# Mutations in a minibinder against a TonB family protein

The target was a TonB family protein from Microbulbifer: MKIKHFALALPLLAAAISVDAMPRLNGVKQQNVSQKYETDLTRHTLKNISYPRRAQEKGWEGEVLLKISINKKGEVQEIQVVKESNYSSLNREALRSVERANPYPAIPDELGTDTYFFTVPINFKMSG

The starting minibinder was: QREEDRRVRLSLTSDLVQLLATRDVEGLERFEEELANSDNPYARRFYEDFKDDFPEWFRRLRQ

Predicted complex (target, then binder):
């Protein structure tokens, strides 16, 4: 098991609660909005990930860590490369994956912000 | 604790990205099984959030 610590962006607090047996109450569901939205952002990013064929053939590996800001409509405003791999082709593919994902789902009104930051770890590692 | 949930989610997301990017069908099968049967409640929550996506991911990777 690999646990990696880095300076996390200020996360929105979301309580981890199992709600399968709970009645549906409007106020109680606000706790799940941030978690559901982060799941949606992850799902959206995953649709666009690919490993460049040439990099796979050459055995090039690395992790690219991106910090992305989006506006209220989900449009990518800035992509900060927090961590680069040693290979420009992997770094470029990570950026292209986010560009292909643009726009992301809009920020839910319940989060009360016009800008949302999230971090995407893109690990290019051969199966092995 | 919520910090542990975030750390587990980030780690599992990184693993998932790797499996999809390398098109590792067998790895994805093991990953899903491990999540569904995990003793870690944060891993089980991750599975509940994504369980309906696995069939589509398998379809994508098997093409």
């Amino acid at each position: 098991m690999k646990i990696k610590h880095f300076a996390l962006a200020l996360p929105l607090l979301a309580a981890a609660i199992s709600v399968d047996a709970m009645p549906r109450l409007n106020g109680v569901k606000q706790q799940n909005v941030s978690q559901k939205y982060e799941t949606d952002l992850t799902r959206h990013t995953l649709k666009n990930i690919s490993y460049p064929r040439r990099a796979q053939e050459k055995g090039w590996e690395g992790e690219v860590l991106l910090k992305i800001s989006i506006n209220k409509k989900g449009e990518v405003q800035e992509i900060q490369v927090v961590k680069e791999s040693n290979y420009s082709s992997l770094n470029r593919e990570a950026l292209r994956s986010v560009e292909r994902a643009n726009p992301y789902p809009a920020i839910p009104d319940e989060l009360g912000t016009d800008t949302y930051f999230f971090t995407v770890p893109i690990n290019f590692k051969m199966s092995g | 604790q919520r910090e542990e949930d975030r750390r587990v989610r980030l780690s599992l997301t990184s693993d998932l990205v790797q499996l999809l990017a390398t098109r590792d069908v067998e790895g994805l099968e093991r990953f899903e099984e491990e999540l569904a049967n995990s003793d870690n409640p944060y891993a089980r929550r991750f599975y509940e959030d994504f369980k309906d996506d696995f069939p589509e991911w398998f379809r994508r990777l098997r093409q």

Every structure and outcome here was computed, so statements about binding describe predicted interfaces that no experiment has checked.

## 1. R2->Q/L16->R

The binder mutations R2->Q/L16->R lowered predicted affinity relative to the starting design, the initial reference. On binder helix 1, R2 had rested against target L13, and L16 against target L46. The mutant could not be placed reliably. A charge beside L46 was a plausible cause, though neither mutation was isolated.

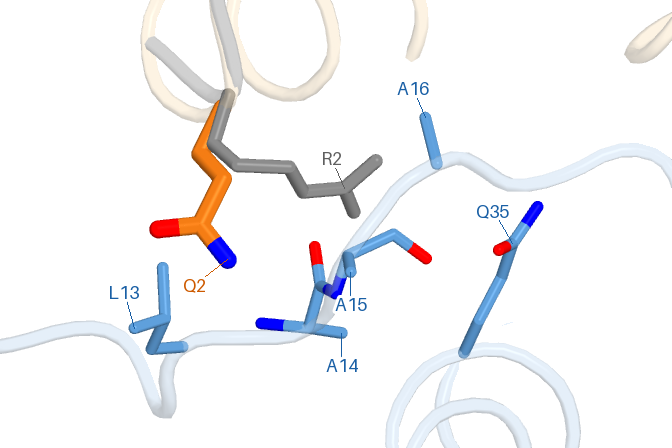
R2->Q overlaid on the reference pose near target L13 and Q35, with the old side chain gray, the new one orange and target residues blue. Throughout, dashed lines are the polar contacts of just the one model drawn; the discussion ignores those that don't recur across predictions.

## 2. T13->H

The calculation disfavored T13->H. Binder T13 had sat against target P121, and histidine left the binding mode uncertain. Its ring may have been too large for the space beside the proline.

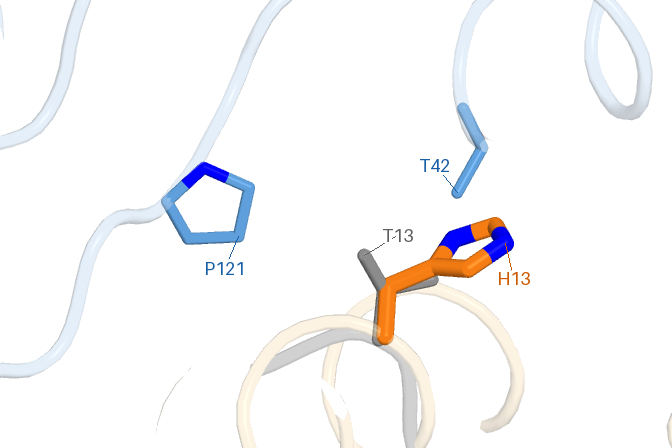
T13->H overlaid near target T42 and P121.

## 3. Q18->W

With Q18->W, predicted affinity was lower. Binder Q18 had lain along target K125, whereas the mutant had no dependable placement. A rigid indole probably suited this loop less well than a flexible, polar glutamine.

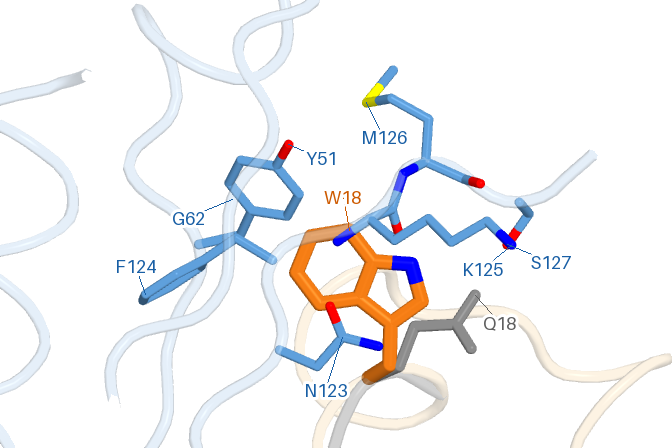
Q18->W overlaid near target Y51 and N123 through S127.

## 4. L16->R/V17->I

L16->R/V17->I was disfavored by the calculation. Binder L16 and V17 had both touched target L46, with V17 also reaching target I49 and I122. No convincing complex emerged. Both mutants carrying R16 had now fared worse, suggesting that charge suited this hydrophobic patch poorly, although the larger isoleucine could have contributed.

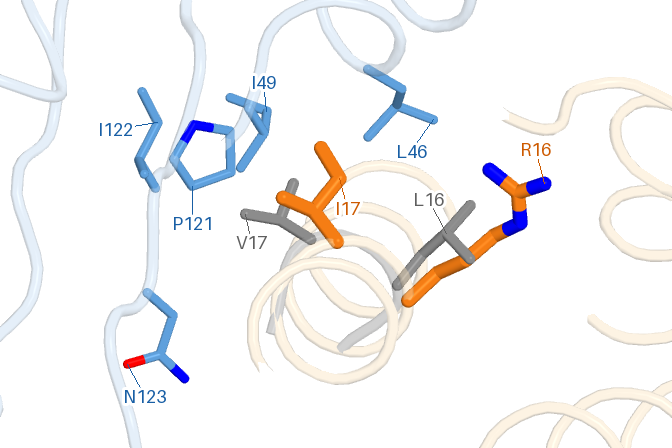
L16->R/V17->I overlaid near target L46, I49 and I122.

## 5. R6->Y/D53->L

Predicted affinity fell with R6->Y/D53->L. Binder R6 had no consistent partner, but D53, on helix 3, had formed a salt bridge with target R43. The mutant's position was unresolved. Leucine could not supply that charge pair, making it the likelier, though unproven, culprit.

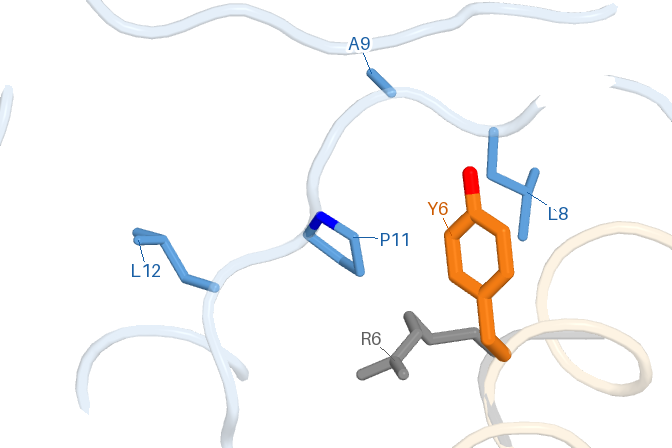
R6->Y overlaid near target L8, A9, P11 and L12.

## 6. A21->Y

A21->Y gave lower predicted affinity. Binder A21 had only grazed target I49, S50 and Y51, implying spare room, yet tyrosine yielded no trustworthy arrangement. The aromatic ring may have exceeded that room or had the wrong shape for it.

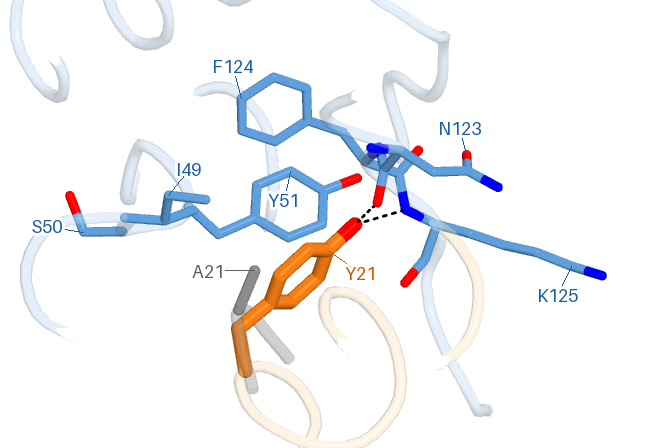
A21->Y beside target I49, S50, Y51 and F124.

## 7. T13->Y

T13->Y was disfavored in the calculation. The contact between binder T13 and target P121 gave way to an ill-defined complex. Together with the histidine result, this suggested little tolerance for rings at this position.

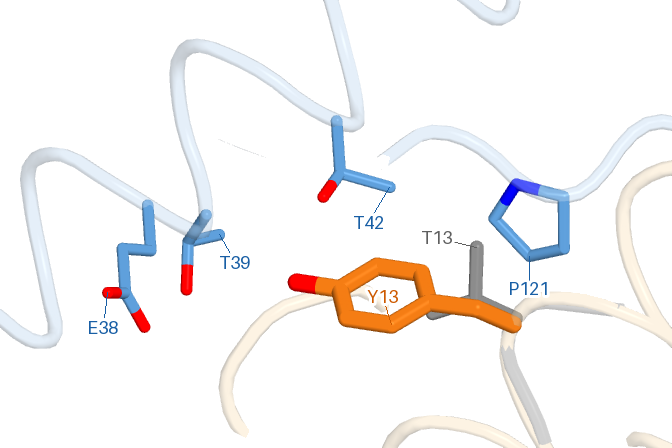
T13->Y overlaid near target E38, T39, T42 and P121.

## 8. V17->S

V17->S was strongly favored by the calculation and became the reference. Where valine had packed against target L46, I49 and I122, serine hydrogen-bonded to the backbone of target N123. A small hydroxyl apparently suited that strand, perhaps satisfying a backbone group that valine could not.

Helix 3 contacts also changed. Binder R60 gained packing and a hydrogen bond to the backbone at target K47, while binder D49 lost its backbone hydrogen bond to target R43 and binder W57 left target L46.

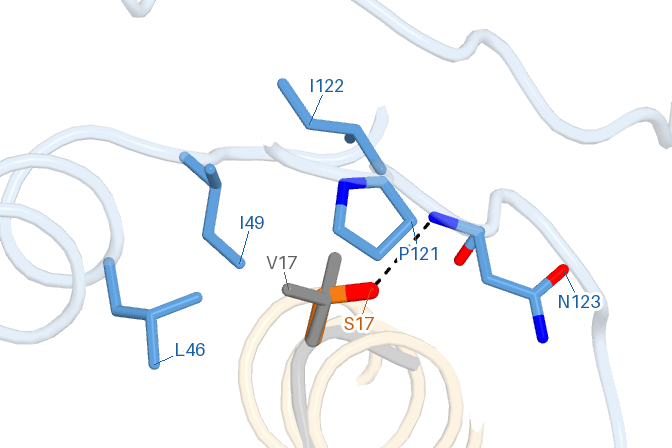
V17->S beside target L46, I49, I122 and N123.

## 9. T13->E/Q18->H

Against the S17 reference, T13->E/Q18->H had far lower predicted affinity. Binder T13 had touched target P121, while binder Q18 lay against target N123 and K125 and hydrogen-bonded to the latter's backbone. The mutant found no reliable placement. Either a charge beside the proline or loss of glutamine's reach could have been responsible.

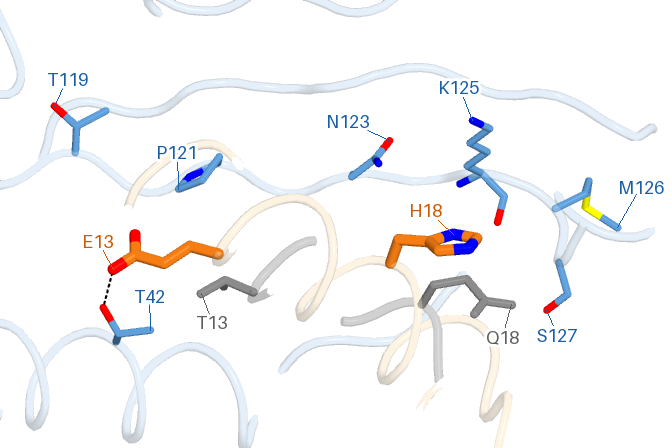
T13->E/Q18->H beside target P121, N123 and K125.

## 10. L10->Y/L20->N

The calculation strongly disfavored L10->Y/L20->N. Binder Y10 kept leucine's contact with target P121, added target L65 and E63, and hydrogen-bonded to E63. Binder N20, however, scarcely reached target L46, where leucine had packed.

Elsewhere, binder S17 and A21 gained hydrogen bonds to the target backbone and binder W57 returned to target L46, but binder R9 and R60 lost their hydrogen bonds. Those losses, or the polar amide beside L46, may have outweighed the gains.

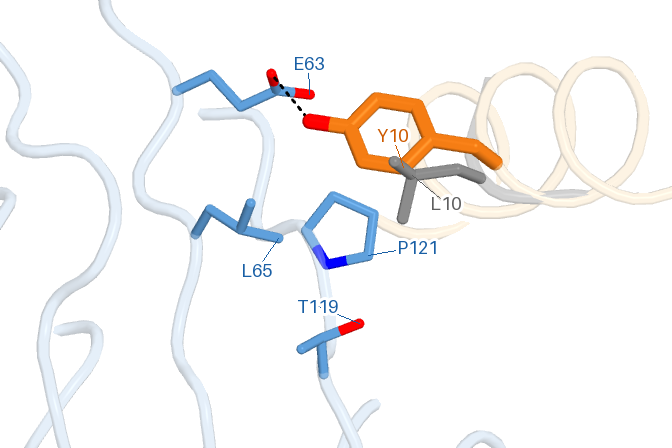
L10->Y beside target E63, L65, T119 and P121.

## 11. R9->A/F50->Y

Predicted affinity dropped sharply with R9->A/F50->Y. Alanine removed binder R9's hydrogen bond to target T39, while binder Y50 lay against target T39 and T42 as phenylalanine had. Binder R60 also lost its bond to the backbone of target L46. The missing bonds offered an explanation, though a cost from the added hydroxyl remained possible.

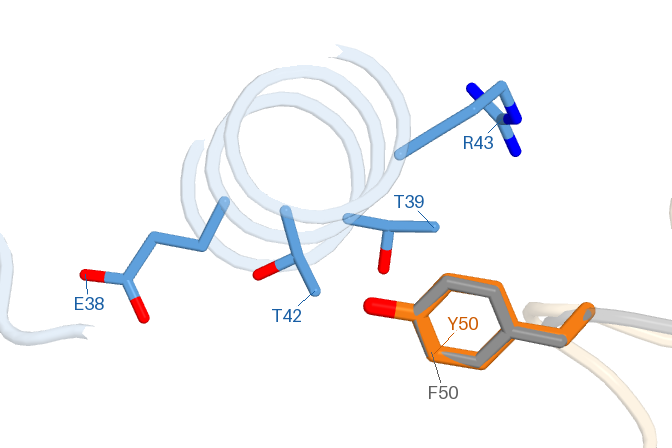
F50->Y beside target E38, T39, T42 and R43.

## 12. S17->Y

S17->Y was heavily disfavored by the calculation. It removed the serine that bonded to the backbone of target N123, and no credible complex remained. Tyrosine's hydroxyl, at the end of a bulky ring, presumably could not substitute so close to the strand.

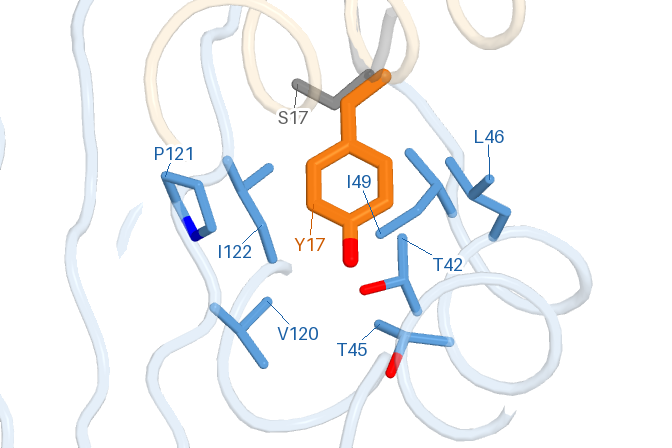
S17->Y beside target T42, L46, I49 and I122.

## 13. D5->E

D5->E left predicted affinity essentially unchanged and was not retained. Binder D5 had no lasting contact, whereas the longer glutamate hydrogen-bonded to target Q35. Such a bond may gain little over contact with water.

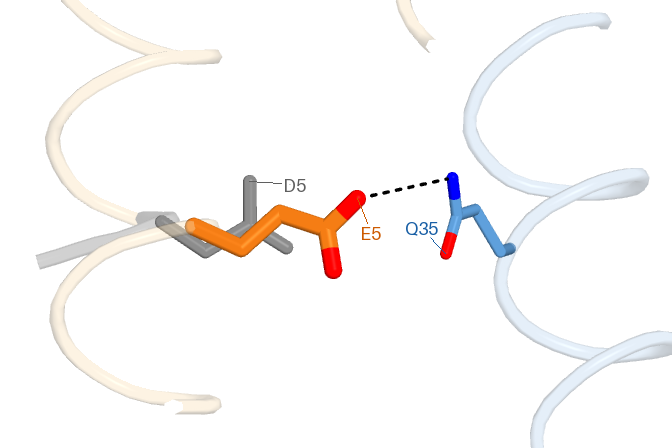
D5->E beside target Q35.

## 14. D24->R

For D24->R, predicted affinity was much lower. In the reference, binder loop residue D24 had no steady partner, and arginine merely brushed target M126, S127 and G128. Binder R60 lost its hydrogen bonds to the backbone of target L46 and K47, along with its K47 packing, so the effect may have been indirect.

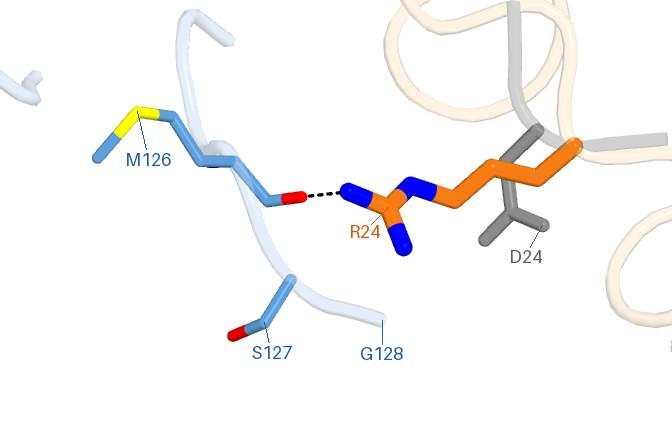
D24->R beside target M126, S127 and G128.

## 15. S14->H/R60->W

S14->H/R60->W was strongly disfavored in the calculation. Binder S14 had hydrogen-bonded to target E63 and N123 and touched target P121, while binder R60 had bonded to the backbone of target L46 and K47. The mutant's binding mode was undetermined. Rings could have disrupted either polar site, and their effects could not be separated.

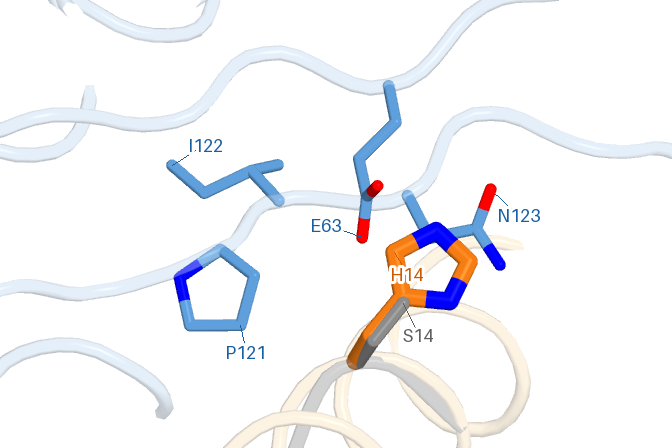
S14->H overlaid near target E63, P121 and N123.

## 16. D24->E

D24->E greatly lowered predicted affinity. Unlike the aspartate, binder E24 packed against target S127 and hydrogen-bonded to both its side chain and backbone. These added contacts did not explain the result.

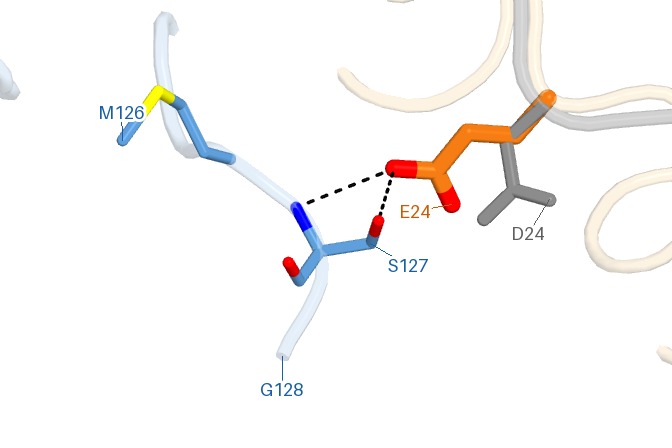
D24->E beside target M126, S127 and G128.

## 17. L20->M/A21->L

Predicted affinity was far higher with L20->M/A21->L, which joined S17 in the new reference. Where alanine had made only glancing contact, binder L21 nestled against target I49, S50, Y51 and F124. Binder M20 gave up leucine's packing on target L46 and just skimmed target I49, and binder R60 lost its hydrogen bonds to the target backbone.

L21 probably filled a largely hydrophobic hollow, though it was never tested alone. Its branched side chain may have fitted better than the tyrosine tried before S17 was present.

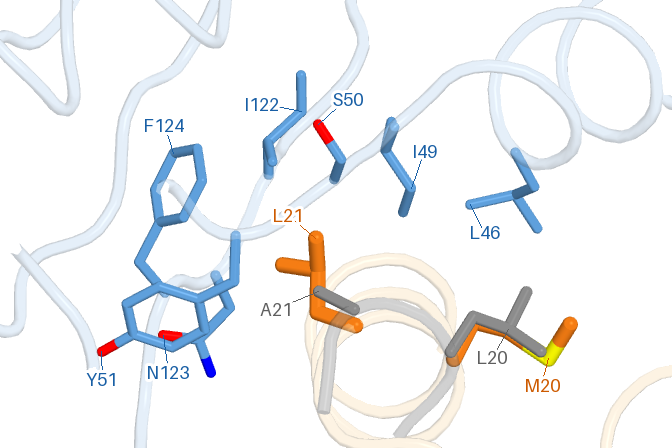
L20->M/A21->L beside target L46, I49, Y51 and F124.

## 18. S14->L/Q18->W

The calculation heavily disfavored S14->L/Q18->W against the new reference. Binder S14 had hydrogen-bonded to target E63, and binder Q18 to the backbone of target K125. The mutant could not be positioned with confidence, plausibly because bulky groups displaced both polar contacts. W18 had already fared poorly alone, leaving the contribution of L14 unclear.

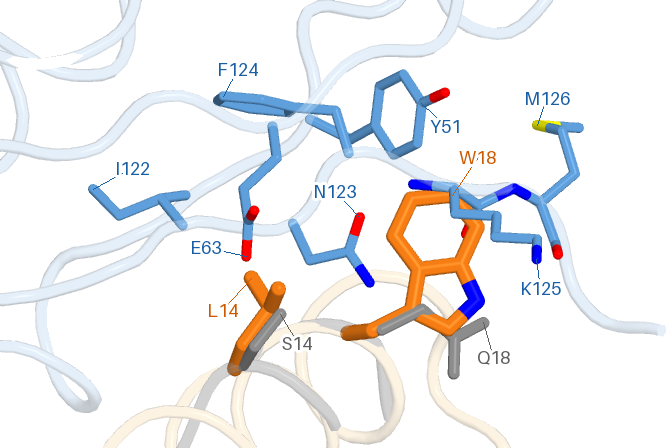
S14->L/Q18->W overlaid near target E63, N123 and K125.

## 19. L16->E/S17->N

L16->E/S17->N had much lower predicted affinity. Binder L16 had covered target L46, and binder S17 had bonded to the backbone of target N123. No well-defined complex resulted. Glutamate may have put charge against the hydrophobic patch, and asparagine, although polar, may have been too large to replace serine.

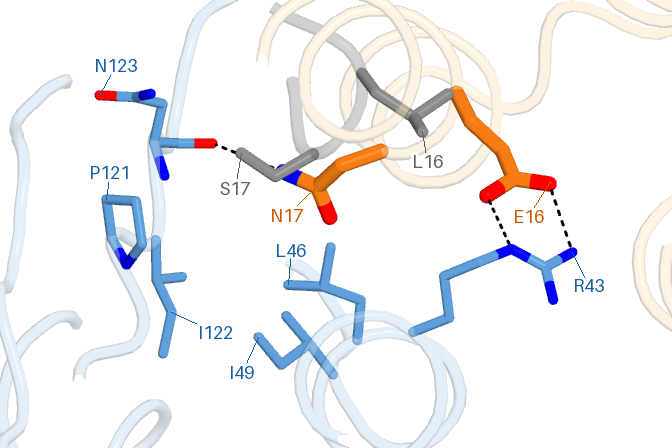
L16->E/S17->N overlaid near target R43, L46 and N123.

## What the predictions favored

The best design was mutant 17, carrying V17->S/L20->M/A21->L, with far higher predicted affinity than the start: QREEDRRVRLSLTSDLSQLMLTRDVEGLERFEEELANSDNPYARRFYEDFKDDFPEWFRRLRQ

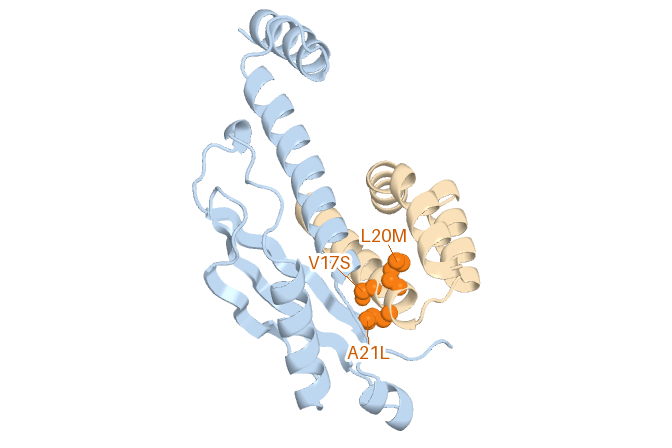
The final complex, with the target pale blue, the binder pale orange and side chains differing from the start as orange spheres.

Along binder helix 1, the predictions favored compact or flexible polar side chains facing the target's strands and adjoining loop. Serine at 17, bonded to the backbone of target N123, had the clearest support. Binder S14 bonded to target E63, binder Q18 to the backbone of target K125, and binder T22, never varied, to target S127.

Modestly sized side chains supplied the packing: binder L10 and T13 on target P121, binder L16 on target L46, and binder L21, introduced with M20, among target I49, Y51 and F124. From helix 3, binder F50 covered target T39 and T42, binder D53 paired with target R43, and binder R45 and D49 bonded to target Q35.

The predictions disfavored rings at binder positions 13, 17, 18 and 21, and either longer replacement for D24. Double mutants with charge at 16, bulk at 14 or no acid at 53 also fared poorly. An added hydrogen bond alone did not ensure higher predicted affinity.